Mutations at an antibody interface with a DUF5678 domain-containing protein

The target was a DUF5678 domain-containing protein from Gemmataceae.

Target sequence: MSAPDPSGPATATAAPPDPTPADADALFASAFWFDTHATAELIEPYRGMHVAILGEQIIDADSDKESLFRRLDAQDALPPYRVLIRYVPTEEEAWSGLW

Starting antibody Fv, numbered sequentially along each chain: VH: QVQLQESGPGLVKPSETLSLTCTVSGGSISSGGYGWGWIRQPPGKGLEWIGSISRSGRTSYNPSLKSRVTISVDTSKNQFSLKMNSMTAADTAVYYCARSGDDGGESGFYLFEIYFAYWGQGTLVTVSS VL: QSALTQPPSVSGAPGQRVAISCTGSSANIGVVNTVHWYQQLPRTAPKLLIYGNTSRASGVPDRFSGSQSGTSASLVITGLQPEDEADYFCQSYDIRQWALVFGTGTKVTVL

Modelled complex:
């Protein structure tokens, strides 16, 4: 257990690591999972919301995108390039195509 | 209301380093979660994103340019800057600074939805002997 | 491969409808990323028109609309006006290049 030394030389706060091909593969896999496994039962609680998807799970959702992203940013353990965001249309929007 | 203005030399010799500064007025770099970007456009051609920086100094770079680009921020002057090494004729372009609606968050979640709502007027940089 | 392709030009008379396509790949449209659109008047900086595939930026008239289907996106201008004569660019993020990418640009001419 130790705290980092905040007084070190002008070492900037580290940028997130560069994204990798594996990060892209993870995003595609989540998209494929969601698109093929998003049955009416799975998506019905999320209609009109933005969902955050990691792996094969919806990990959070909100109708207000800024609130969703604020909560995601607060979770230190989340991988920075592997959380997929999707909007789930309302039944009216899906029927009309206006979304 | 927010206004961005590029400044720096209009002529750079081959192999030399370009330095540009964007001065922000009508708003503050230190407020909000906005991204501050550099985009270039060769005359008569399309746009290329160079990179972006957050108010805390977190950077994101176009991988094709990353090895020779540094973007920095000075919140006390309300400015952010571009440094590009090893300039060649292919780097001749109008250089724009711009503010995105989001800085990509601390963890990069917004990275895939970044767009630029405010742009500077642009400055032409010619790379010539 | 990863470029966003647009027709070089489209034209229409005042009052007509024009559509501008933006064709990409799964790495940049329709799977992970949304498409944004800019108008660039001669000798000026780009101006945001549409973000998130369909949302109009502040002050943009409702005759501008955006849509996305598959790995393509479209900007539609209805009721074409002389002041719409400009270059139009689409933009997204490409997860194979890991970079913001812009379309090749479309010149709209009002006849």

All structures and binding effects reported here were predicted, and none were measured.

1. The first candidate combined heavy-chain Y110→W in CDR-H3 with light-chain V31→L in CDR-L1. Y110 had rested against target F69, while V31 touched target F28 and hydrogen-bonded through its backbone to target R86. As a result of these mutations, predicted affinity fell, and the starting sequence remained the working design. Both larger residues kept the same partners, suggesting added bulk without a better fit.

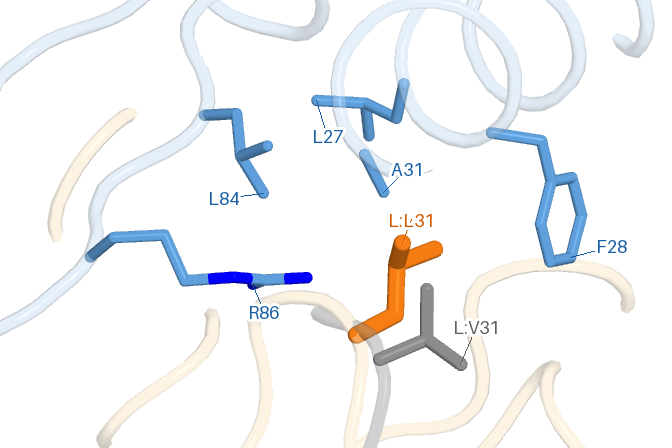
Light-chain V31→L near target F28 and R86, with the old side chain gray, the new one orange and target residues blue. These views use one predicted model apiece and draw its polar contacts as dashes; the text goes by what most predictions agree on, which may be fewer bonds.

2. Heavy-chain E106→F replaced a glutamate that grazed target D73, and light-chain I95→W replaced a CDR-L3 isoleucine lying against target A24, L27 and F28. Predicted binding after these mutations was greatly reduced, and both were dropped. The complex could not be modelled reliably. Tryptophan may have been too large for the helical surface that isoleucine fitted, though E106→F could also have been responsible.

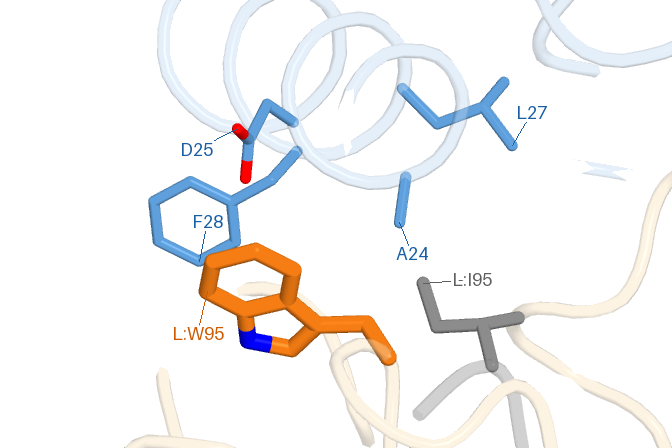
Light-chain I95→W beside target A24, L27 and F28.

3. Heavy-chain G108→V and F109→W were joined by light-chain W98→I. On the target, G108 had brushed P80, F109 had met L72, D73, L78 and V83, and the light-chain tryptophan had covered P19, D23, A24 and Y81. With these mutations, the binder was predicted to rank alongside the working design, which was retained. In a shifted pose, V108 engaged target P80 and Y81, W109 hydrogen-bonded to target D73, and heavy-chain L111 reached target P19. Light-chain I98 touched only target D18 and P19, so gains and losses may have cancelled.

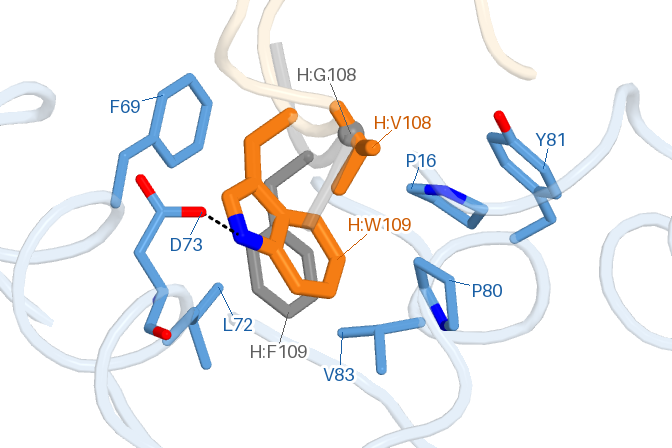
Heavy-chain F109→W and G108→V among target F69, D73, P80 and Y81.

4. Heavy-chain E113→L removed a salt bridge with target K65. It came with light-chain V31→L, beside target F28, and light-chain T54→I, where threonine had skimmed target W99. This variant's modelled binding was stronger, and it became the working design. The pose moved: L113 settled against target F69 and I85, L31 added target A31, and I54 leaned on target W99. Heavy-chain D102 took over the bridge to K65, which plausibly let position 113 gain hydrophobic contact at little electrostatic cost.

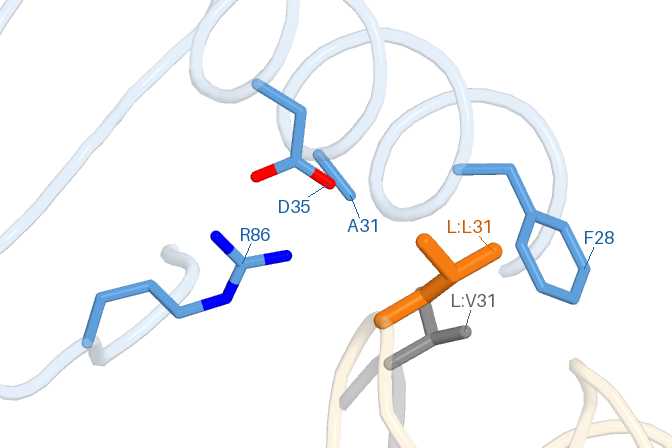
Light-chain V31→L near target F28, A31 and R86.

5. Heavy-chain G105→Y and L111→Y accompanied light-chain W98→L. G105 had grazed target D73, L111 had no persistent partner, and the tryptophan had covered target P19, D23 and A24. This candidate was predicted to underperform the working design by a wide margin and was discarded. Y111 reached target P19 and Y81, but the pose shifted and light-chain L98 left the helix for target P19, T20 and P21. Heavy-chain E106 and S107 also lost backbone hydrogen bonds to target D73. These losses probably outweighed the new contacts.

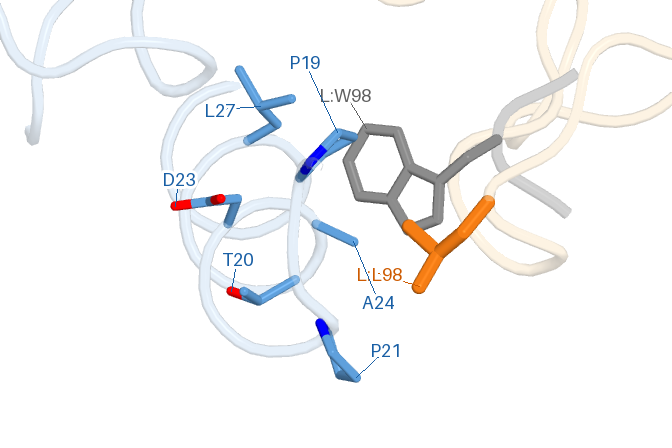
Light-chain W98→L near target P19, T20, P21, D23 and A24.

6. Heavy-chain G104→K altered a glycine at the fringe of target F69 and D73, and light-chain S26→L a serine just within reach of target F28. Predicted target binding was sharply diminished, and neither mutation was kept. K104 found no lasting partner, and L26 remained peripheral. The contacts did not explain so large a drop, although CDR-H3 may have depended on the flexibility of glycine.

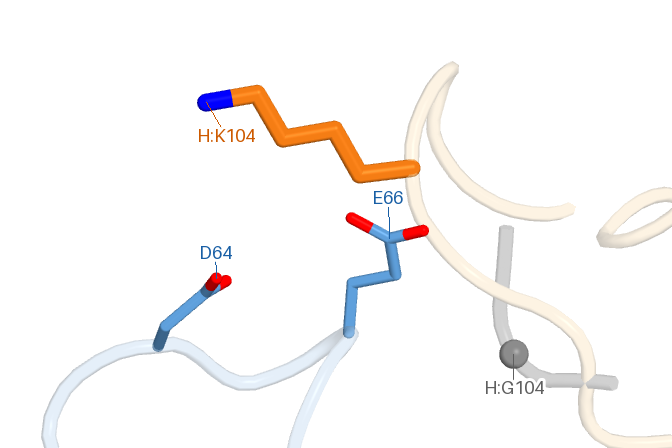
Heavy-chain G104→K near target D64 and E66, with the old binder superimposed on the new pose.

7. Heavy-chain R58→Y and L111→G changed residues without stable target contacts in the working design, while light-chain I95→K placed a charge where isoleucine had met target A24, L27 and F28. These mutations brought a large loss of computed affinity and were rejected. No dependable pose emerged. Lysine would suit that nonpolar patch poorly, and this second setback involving I95 suggested, without isolating the cause, that the isoleucine mattered.

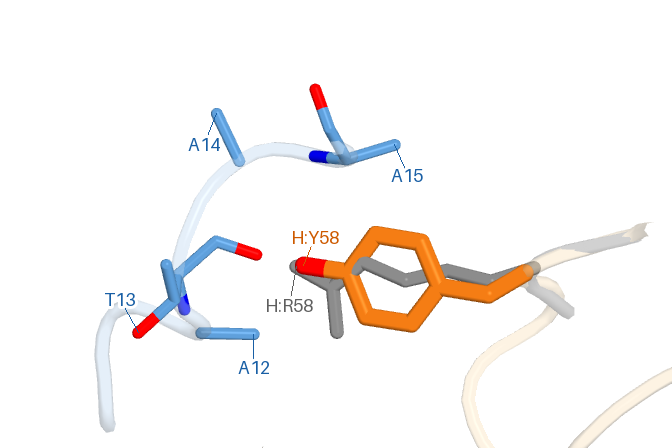
Heavy-chain R58→Y near target A12 to A15, with the variant superimposed on the earlier design's pose.

8. Light-chain V32→L lengthened a residue touching target L27, F28 and L84, and light-chain I54→F enlarged the partner of target W99. Binding after these mutations was predicted to be reduced, so the working design stood. As the pose shifted, L32 exchanged target L84 for A31, its neighbour L31 lost target F28, and F54 disengaged. Both sites may have lacked room for larger side chains.

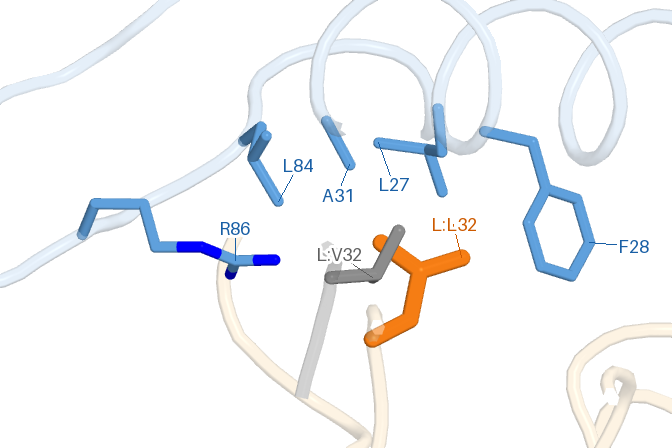
Light-chain V32→L among target L27, F28, A31 and L84.

9. Heavy-chain G108→I and I114→A changed CDR-H3 positions that lacked consistent target contacts in the working design. With this pair, the binder was predicted to rank higher and became the new working design. I108 lay against target P16, P80 and Y81, while A114 stayed clear. Heavy-chain E106 and S107 lost their backbone hydrogen bonds to target D73, but the branched side chain probably compensated by covering the proline and tyrosine rings. An indirect contribution from A114 remained possible.

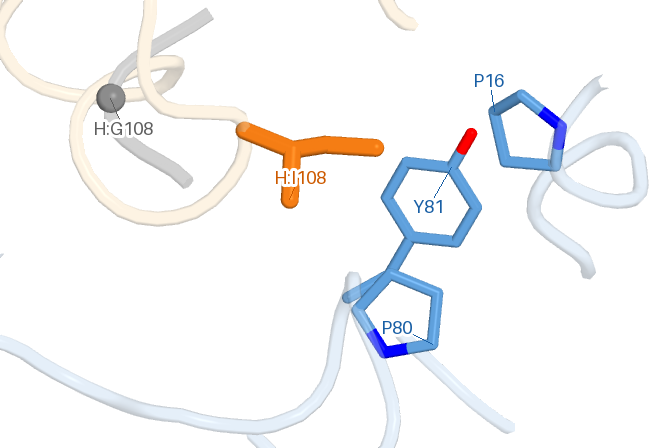
Heavy-chain G108→I beside target P16, P80 and Y81.

10. Heavy-chain F109→W enlarged a ring surrounded by target F69, L72, D73, L78, P80 and V83. Light-chain L31→R replaced a leucine touching target F28. This variant's expected binding was far weaker than the working design's, and it was set aside. W109 traded target P80 for I85, and R31 gave up F28 while touching target A31 and forming a salt bridge with target D35. Since W109 had appeared in the neutral third candidate, losing hydrophobic contact at position 31 was a plausible, unproven cause.

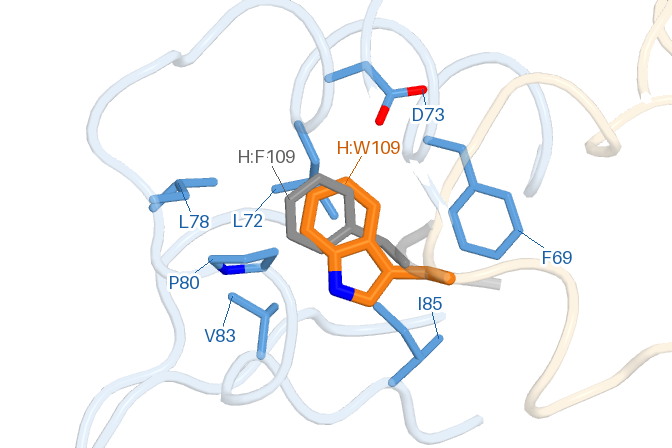
Heavy-chain F109→W among target F69, L72, L78, P80, V83 and I85.

11. Heavy-chain F112→L removed a ring contacting target L27 and Y81, and light-chain I54→L reshaped the residue against target W99. This candidate matched the working design in modelled binding but was not adopted. L112 still met target L27, whereas L54 only skimmed target L98, and light-chain R96 lost target F28. An aliphatic side chain thus seemed sufficient at heavy-chain 112, and the contact with the target's tail appeared dispensable.

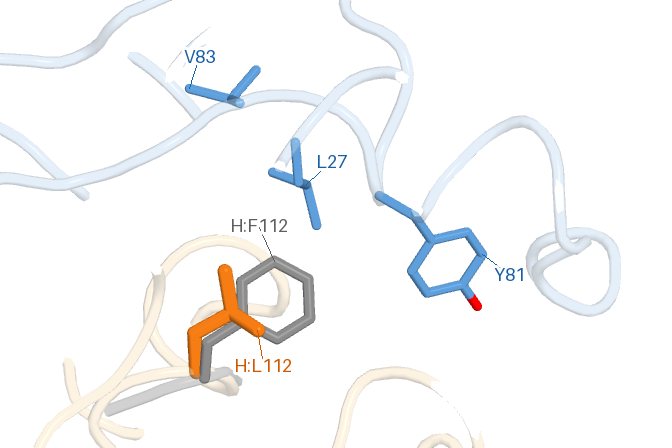
Heavy-chain F112→L near target L27, Y81 and V83.

12. Heavy-chain Y110→F removed the hydroxyl from the ring against target F69, and heavy-chain L111→I altered a residue at the edge of target Y81. Predicted binding was diminished, and neither change was carried forward. F110 made only glancing contact with F69, and I111 lost touch with the target. The hydroxyl may have helped position the ring, or branching at 111 may have disturbed the loop.

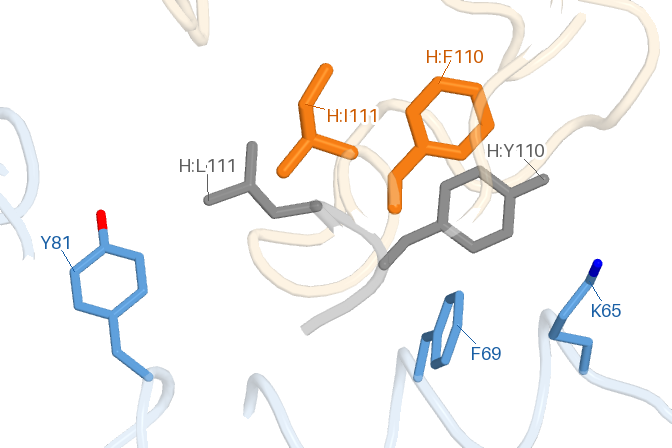
Heavy-chain Y110→F and L111→I near target K65, F69 and Y81.

13. Heavy-chain S56→G changed a CDR-H2 serine with no regular target partner, while heavy-chain F109→M replaced the ring in the pocket around target L72, L78 and V83. As a result, affinity was predicted to decline, leaving the working design unchanged. G56 stayed unengaged, and M109 gained target I85 but lost D73, L78 and P80. A slender, flexible chain probably filled this broad pocket less well.

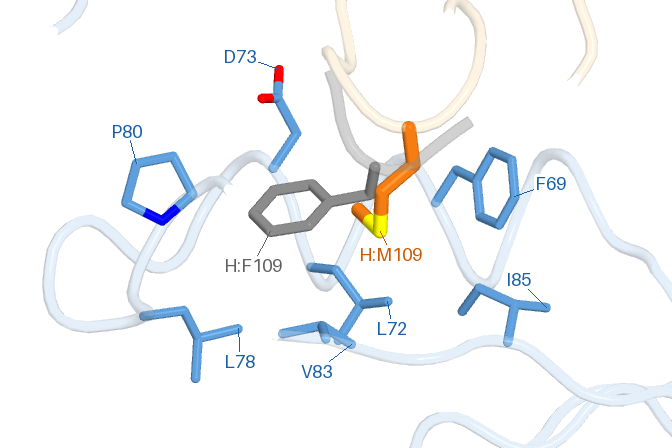
Heavy-chain F109→M among target F69, L72, L78, V83 and I85.

14. Heavy-chain G104→A added a methyl group near target F69, and heavy-chain L113→T shortened the residue contacting target I85. Computed binding after these mutations was reduced, and both were abandoned. A104 merely brushed target E66, and T113 no longer reached the target. The small polar residue likely forfeited leucine's hydrophobic contact, though the loss of glycine may have contributed.

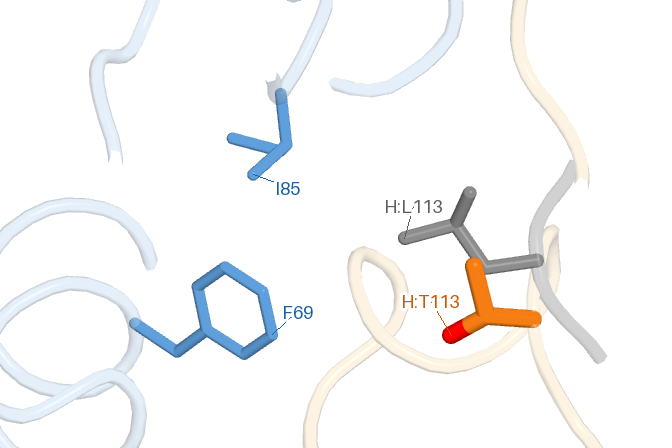
Heavy-chain L113→T near target F69 and I85.

15. Heavy-chain I108→W enlarged the residue against target P16, P80 and Y81, and light-chain I54→L again varied the partner of target W99. With these mutations, the binder was predicted to rank below the working design and was not pursued. W108 kept P80 and Y81 but lost P16, while L54 retained W99. Because I54→L had appeared in a neutral candidate, a poorer fit of the flat indole was the likelier explanation.

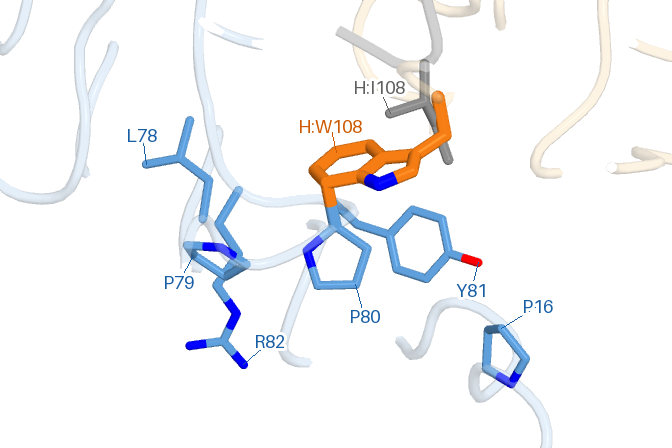
Heavy-chain I108→W near target P16, P80 and Y81.

16. Heavy-chain Y110→R replaced the aromatic partner of target F69, and light-chain W98→F reduced the ring covering target P19, D23, A24 and Y81. This variant's predicted binding was much weaker than the working design's, and it was discarded. R110 still touched F69, but F98 met only target P19 and T20. Phenylalanine was apparently too small to span loop and helix, and the new charge may have added a penalty.

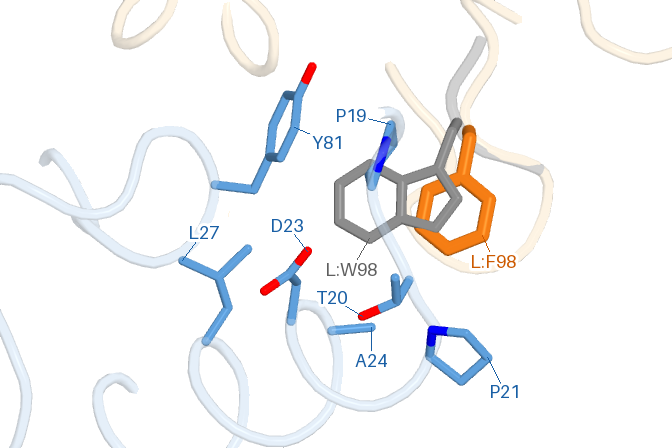
Light-chain W98→F near target P19, T20, D23, A24 and Y81.

17. Light-chain L31→V restored the original residue where leucine had touched target F28 and hydrogen-bonded through its backbone to target R86. Light-chain N33→D changed an asparagine without a lasting target contact. This candidate outperformed the working design in predicted binding and replaced it. D33 formed a salt bridge with R86, while V31 kept leucine's contacts and reached target L27, which light-chain V32 relinquished. Charge pairing beside the backbone hydrogen bond probably helped, although the two effects were not separated.

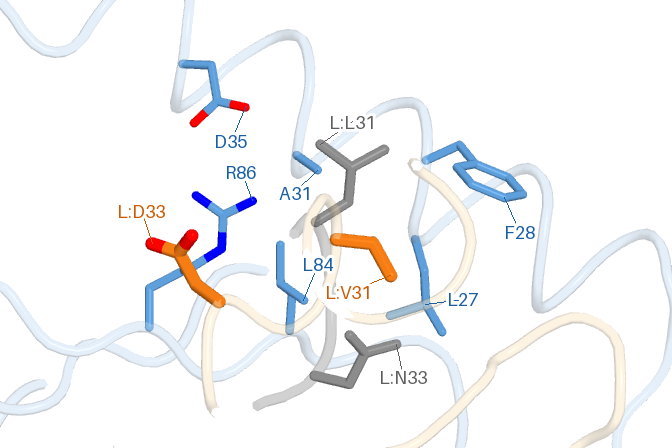
Light-chain L31→V and N33→D near target L27, F28 and R86.

18. Heavy-chain G57→E altered a glycine grazing target A12 and T13, and light-chain W98→M replaced the ring contacting target P19, D23, A24, L27 and Y81. Modelled binding was diminished, so the working design was kept. E57 found no partner, M98 retained only P19, and heavy-chain L113 lost target F69. Like the other smaller replacements, methionine seemed unable to cover tryptophan's footprint.

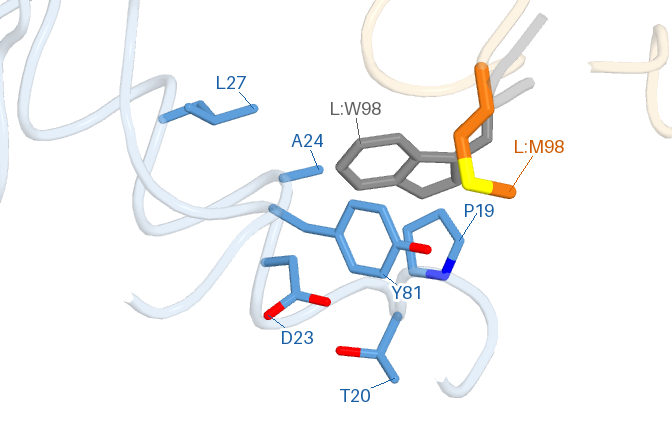
Light-chain W98→M near target P19, D23, A24, L27 and Y81.

The best design was candidate 17, carrying heavy-chain G108→I, E113→L and I114→A and light-chain N33→D and T54→I. Its interface was modelled with confidence, and its predicted binding far exceeded that of the starting antibody.

Final sequence: VH: QVQLQESGPGLVKPSETLSLTCTVSGGSISSGGYGWGWIRQPPGKGLEWIGSISRSGRTSYNPSLKSRVTISVDTSKNQFSLKMNSMTAADTAVYYCARSGDDGGESIFYLFLAYFAYWGQGTLVTVSS VL: QSALTQPPSVSGAPGQRVAISCTGSSANIGVVDTVHWYQQLPRTAPKLLIYGNISRASGVPDRFSGSQSGTSASLVITGLQPEDEADYFCQSYDIRQWALVFGTGTKVTVL

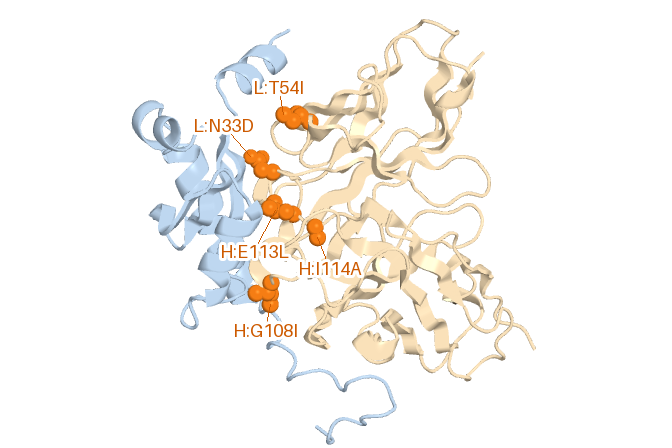
The final complex, with the target pale blue, the binder pale orange and side chains differing from the start as orange spheres.

Because mutations were always combined, individual preferences remained inferences. The predictions favored well-fitted hydrophobic side chains on two target surfaces. On the first, heavy-chain F109 filled the pocket formed by target F69, L72, L78, P80 and V83, supported by Y110 against F69 and L113 against F69 and I85. Branched heavy-chain I108 covered nearby target P16, P80 and Y81. On the second, light-chain V31 and I95 met the helix bearing target L27 and F28, and the broad ring of light-chain W98 spanned from target P19 to that helix and Y81. Heavy-chain 112 accepted phenylalanine or leucine against target L27.

Around these surfaces, the predictions favored complementary polar groups: light-chain D33 opposite target R86, heavy-chain D102 opposite target K65, heavy-chain K66 opposite target D18, and heavy-chain S107 hydrogen-bonded to target D73. They argued against charges at light-chain 31 and 95 or heavy-chain 110, extra bulk at light-chain 32 and 95, tryptophan at heavy-chain 108, shrinking light-chain W98 or heavy-chain F109 and L113, and replacing the heavy-chain glycines at 104 and 105.